User: The target is a bacterial pleckstrin homology domain-containing protein, or one domain of it: MADVLSTKYFFYEEVPVPEHLNKMLINNEKPIFAVKTYRDVAVFTDKRILIADRQGLTGKKIEYCTIPYKSIITYSIETAGTFDLDAEIKLNLAGGYKVELKFMKNKHMAELLFKVYDIITEYMFA
The starting design is a 63-residue minibinder: MKKLPRFRLEISRGDPESLERAARRFYRENGPLNSAYFSSFASQLISRLLRVARRFERRRRRR
How does it sit?

Reply: Every structure and effect described here is computed, and none rests on a binding measurement. The binder's strand pairs with a target strand, its Phe7, Leu9 and Ile11 making backbone hydrogen bonds to Thr79, Ile77 and Tyr75. Its N-terminal loop lies along target residues Thr82 to Leu85, and its second helix covers the target helix bearing Phe114, Tyr117 and Phe125.

User: What do the binder edits G14F and L45S do in the first round?

Reply: The calculation strongly disfavors them, and finds no reliable bound arrangement. Binder Leu45 sits against target Ile77, Phe114 and Tyr117, a hydrophobic patch that a small, polar serine would probably fill poorly. Loop residue Gly14 only grazes target Phe125, and a ring there might strain the turn. The starting design remains the parent.

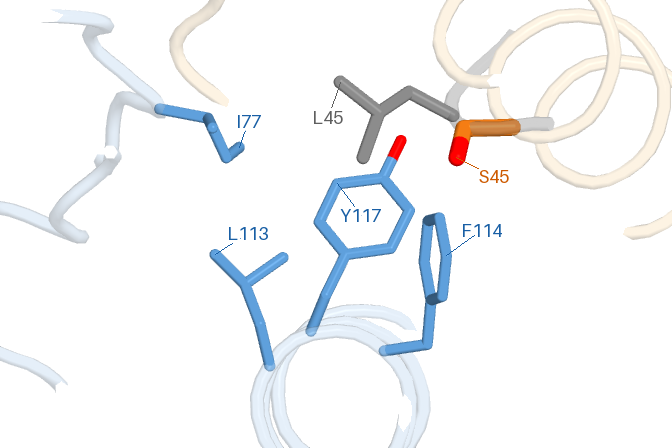
L45S laid onto the parent's pose near target Ile77, Leu113, Phe114 and Tyr117, with the old side chain gray, the new one orange and target residues blue. The close-ups each come from a single predicted structure, whose polar contacts are dashed; only those that persist from model to model count as bonds in the text.

User: What about F7W with E10M?

Reply: Predicted affinity decreases, so both are dropped. Binder Trp7 keeps the strand pairing with target Thr79 and reaches Ile77, but loses Phe7's additional backbone bond to Thr79. Its strand neighbor Met10 only brushes Tyr75 and Ser76, where Glu10 rested against Ser76. Binder Leu4 also loses its hydrogen bond to Thr82, so the larger ring may displace the loop.

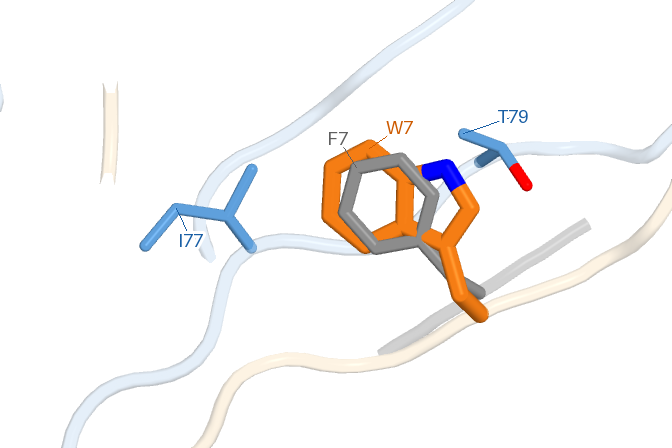
F7W beside target Ile77 and Thr79.

User: And L4M with P5I?

Reply: These are predicted to diminish binding sharply, leaving no trustworthy pose. In the parent's N-terminal loop, Leu4 bonds to the backbone of target Thr82 and touches Phe83, Asp84 and Leu85, while Pro5's backbone bonds to Thr79. Both replacements remain hydrophobic, so the trouble may be shape or the loss of proline's rigidity.

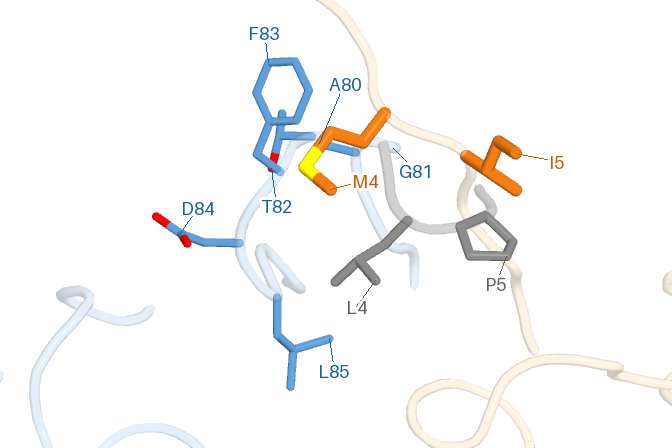
L4M and P5I laid onto the parent's pose beside target Ala80 to Leu85.

User: How do F7I and F38L fare?

Reply: The pair is predicted to be beneficial and becomes the parent. Binder Ile7 preserves Phe7's contacts with target Thr79, and its beta-branched side chain generally suits a strand. On the second helix, Leu38 lightly touches Thr79 and Leu85, where Phe38 had no lasting contact. The smaller side chains may fit together better, but neither can be credited alone.

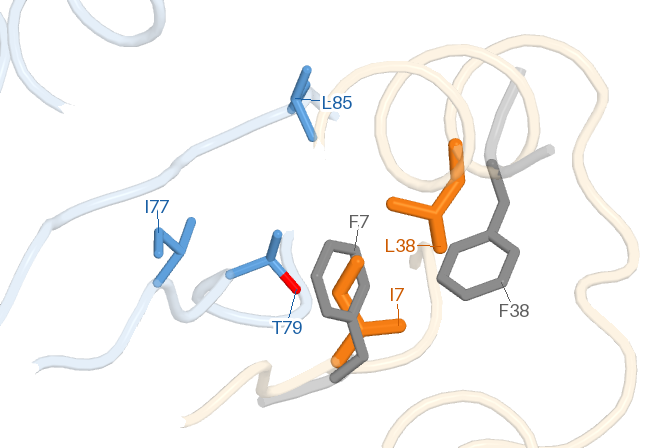
F7I and F38L with target Ile77, Thr79 and Leu85.

User: Suppose the edits are R8M and F56E.

Reply: Predicted affinity decreases steeply, with no dependable placement of the binder. Methionine cannot make the salt bridge from strand residue Arg8 to target Glu78. Glutamate replaces a helix ring lying against target Phe125 and brings negative charge near Glu122. Either could account for the drop.

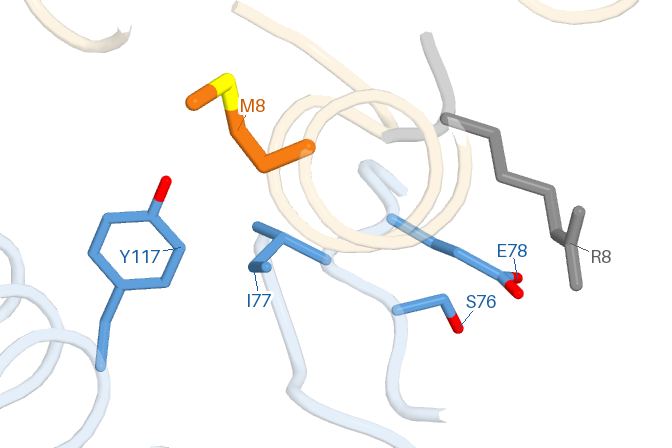
R8M laid onto the parent's pose near target Ser76, Ile77, Glu78 and Tyr117.

User: What happens with I11V and F41M?

Reply: They are disfavored by the calculation. Binder Val11 retains Ile11's contacts with target Tyr75 and Phe125. On the second helix, Phe41 spans target Ile77, Leu85, Ala87, Leu113 and Phe114, whereas Met41 keeps only Leu113 and Phe114, and the N-terminal loop loses contacts too. Poorer filling of that pocket is the likelier cause.

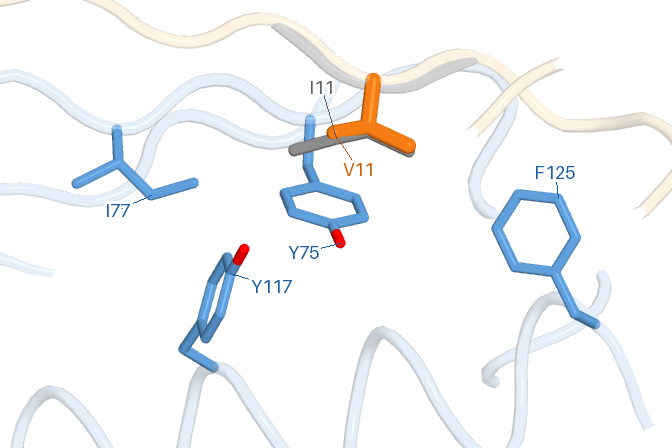
I11V among target Tyr75, Ile77, Tyr117 and Phe125.

User: And I11V paired with S35N?

Reply: This combination is predicted to boost binding, and both edits carry forward. Val11 again keeps its contacts, and binder loop position 35 makes no lasting target contact as either residue. Binder Phe56 gains a contact with target Glu122, but that hardly explains the improvement. Valine's tolerance here casts more suspicion on F41M in the previous round.

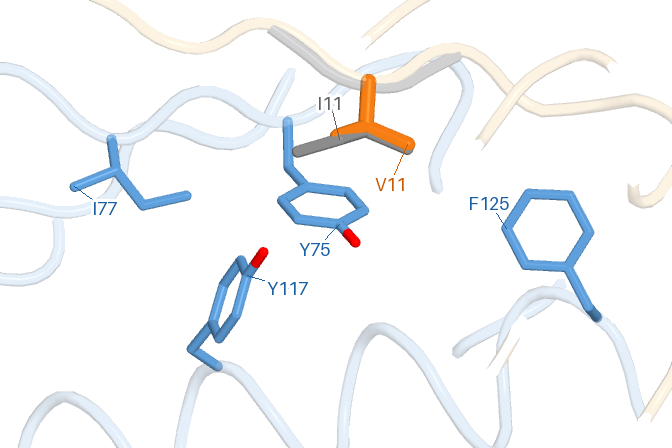
I11V with target Tyr75, Ile77, Tyr117 and Phe125 around it.

User: What comes of R8L and F56H?

Reply: A large decrease in predicted affinity. Binder Leu8 still touches target Glu78 but cannot form a salt bridge. His56 stays against Phe125 and bonds to the backbone of Glu122, yet loses Ala126, while binder Phe41 slips from Ile77 and Ala87. The new hydrogen bond apparently cannot offset these losses.

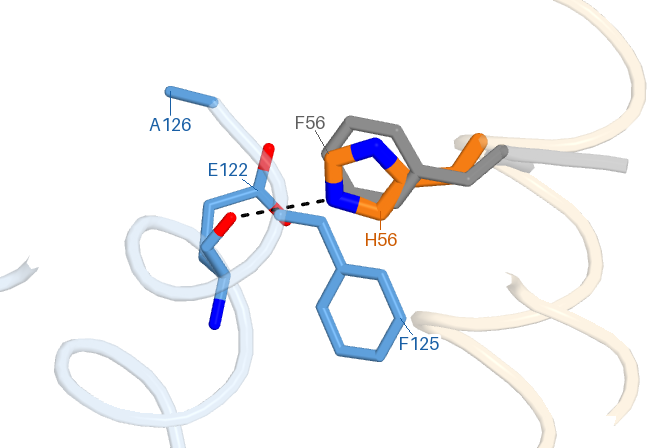
F56H beside target Glu122, Phe125 and Ala126.

User: How about V11H with V52N?

Reply: They are predicted to be highly deleterious, and no credible pose emerges. Binder Val11 lies against target Tyr75 and Phe125, and Val52, on the second helix, against Thr121. Polar groups in these places probably give up water without finding good partners.

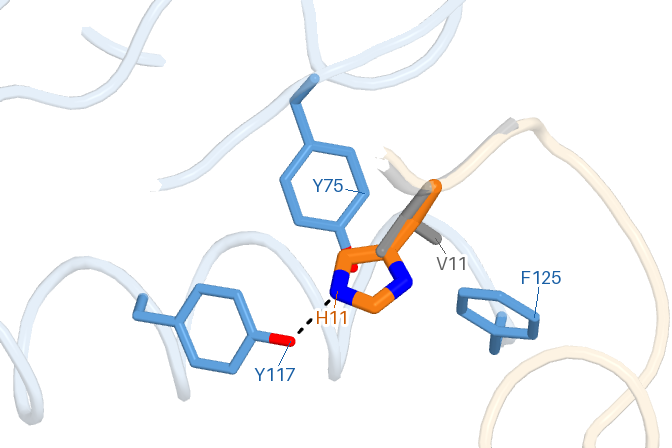
V11H near target Tyr75, Tyr117 and Phe125.

User: And L4E with L45E?

Reply: The calculation heavily disfavors both together, and cannot place the binder with confidence. Glu4 would bring negative charge toward target Asp84, and Glu45 would put it among Ile77, Phe114 and Tyr117. Charge repulsion and the cost of burying a carboxylate are plausible reasons.

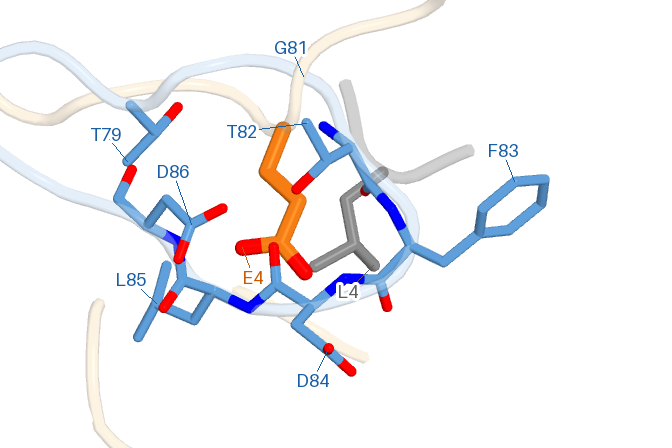
L4E laid onto the parent's pose near target Thr79 and Gly81 to Asp86.

User: What do R13A and R48K do?

Reply: Predicted binding falls greatly, and the pose becomes uncertain. Just past the binder's strand, Arg13 hydrogen-bonds to the backbone of target Tyr69, Lys70, Ile72 and Met124, which alanine's side chain cannot do. Helix residue Arg48 lies along Phe114 and Tyr117 and forms a salt bridge with Asp118. Lysine keeps the charge but lacks the flat guanidinium group, which may also matter.

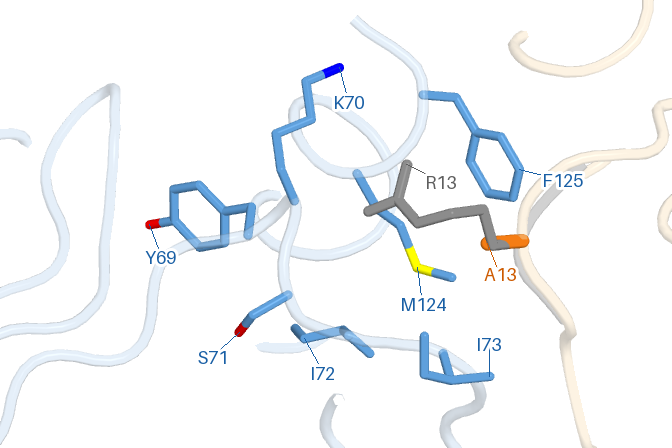
R13A near target Tyr69 to Ile73, Met124 and Phe125.

User: What about D15N and F41L?

Reply: The pair is predicted to diminish binding considerably. Binder loop position 15 just skims target Phe125 either way. Leu41 keeps Phe114 and picks up Thr79, but gives up Ile77, Leu85, Ala87 and Leu113, and the N-terminal loop loosens again. As with methionine, this suggests the pocket prefers a broad aromatic ring.

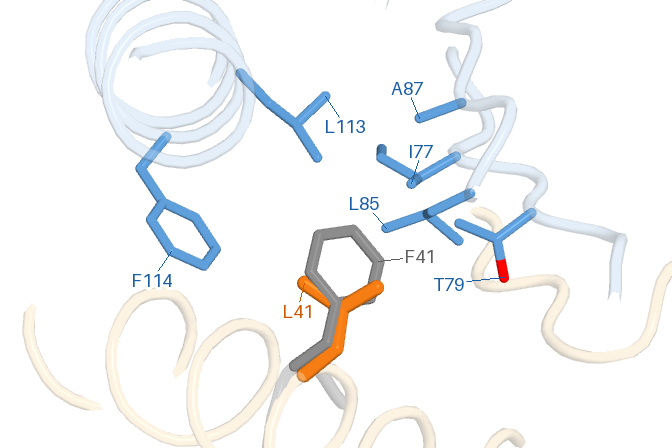
F41L among target Ile77, Thr79, Leu85, Ala87, Leu113 and Phe114.

User: How do R48Q and F56Y compare with the parent?

Reply: They are strongly disfavored by the calculation. Binder Gln48 trades the salt bridge to target Asp118 for a hydrogen bond and loses Phe114. Tyr56 keeps Phe125 but not Glu122 or Ala126, and binder Leu4 shifts from Thr82, Phe83 and Asp84 toward Thr79 and Ala110. Even these similar side chains seem to unsettle the fit.

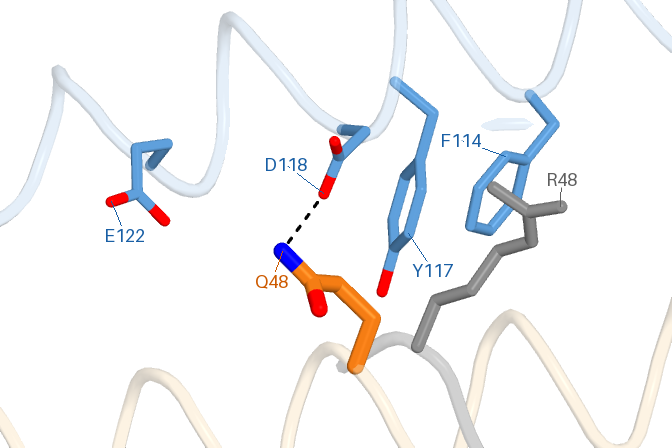
R48Q with target Phe114, Tyr117, Asp118 and Glu122.

User: And V11W with R13V?

Reply: Predicted affinity decreases drastically, with no convincing complex. Tryptophan may be too bulky for the space binder Val11 occupies beside target Tyr75 and Phe125. Valine, like alanine, cannot reproduce Arg13's side-chain bonds to the target backbone.

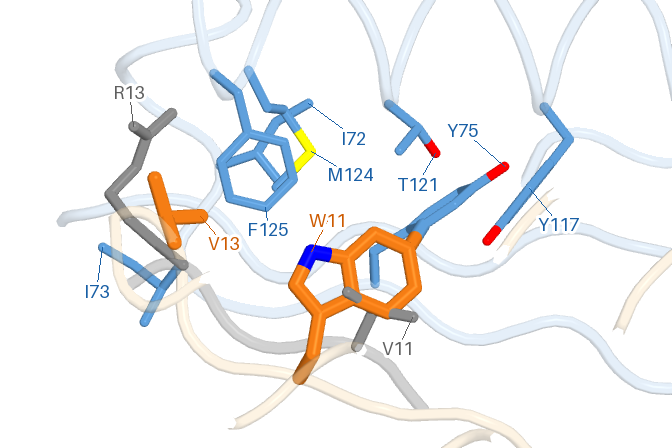
V11W and R13V near target Ile72, Ile73, Tyr75, Tyr117, Thr121, Met124 and Phe125.

User: What follows from S39R and E57K?

Reply: Predicted affinity increases, making this the parent. Both sit on the binder's second helix without lasting target contact before or after, so contacts do not explain it. The added positive charge might complement the target's acidic residues at a distance.

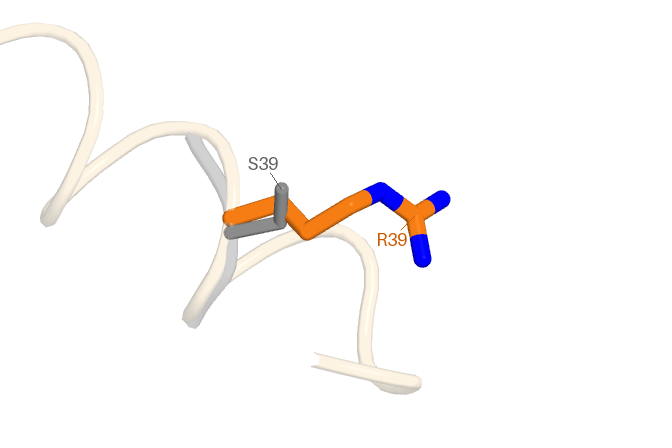
S39R, with no target residue close enough to be drawn.

User: What about Y27L and F56M?

Reply: These are predicted to be deleterious. Position 27, on the binder's first helix, stays clear of the target, though it could affect the fold. Binder Met56 keeps target Phe125 but loses Ala126, and binder Met1 and Lys3 leave Phe83. New contacts, including a salt bridge from binder Arg6 to Glu78, apparently do not compensate.

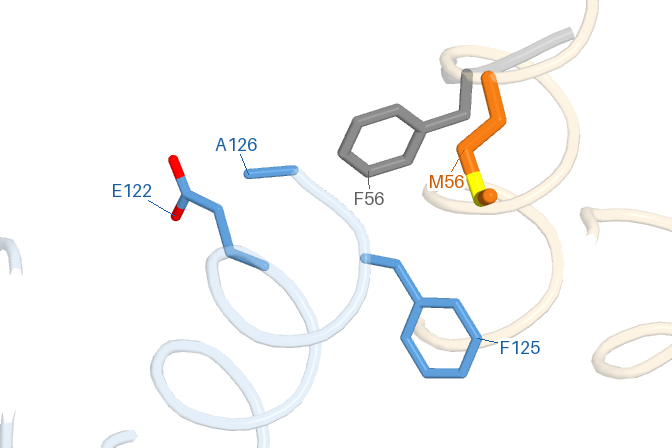
F56M beside target Glu122, Phe125 and Ala126.

User: Which design is best overall?

Reply: The one carrying F7I, I11V, S35N, F38L, S39R and E57K, which the calculation favors far above the start, with a confidently modelled interface: MKKLPRIRLEVSRGDPESLERAARRFYRENGPLNNAYLRSFASQLISRLLRVARRFKRRRRRR

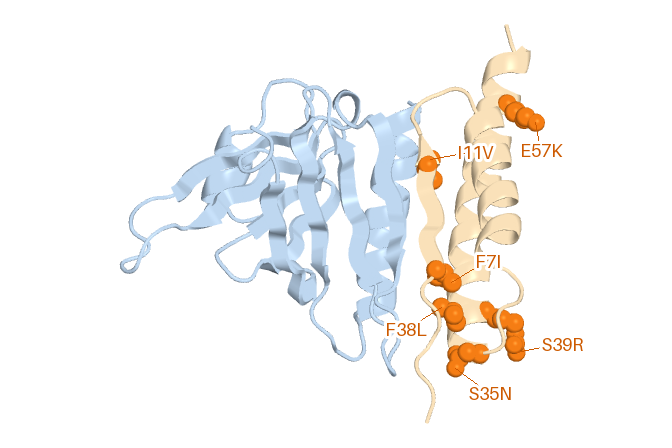
The whole final complex, with the target pale blue, the binder pale orange and side chains that differ from the start as orange spheres.

User: So what does this target want from a binder?

Reply: The predictions favor a strand paired with target Tyr75 to Thr79, with compact, beta-branched hydrophobic residues at binder positions 7 and 11. They favor binder Phe41 and Leu45 filling the hydrophobic patch around target Ile77 and Phe114, Val52 against Thr121, Phe56 against Phe125, and a loop holding Leu4 beside Phe83 to Leu85. Binder arginines supply the polar anchors: Arg8 to Glu78, Arg48 to Asp118, and Arg13 to the backbone around Lys70.

The predictions disfavor polar or charged groups at the hydrophobic positions, tryptophan on the strand, and replacing those arginines or Phe41 and Phe56. Since edits always came in pairs, each single-position preference is an inference.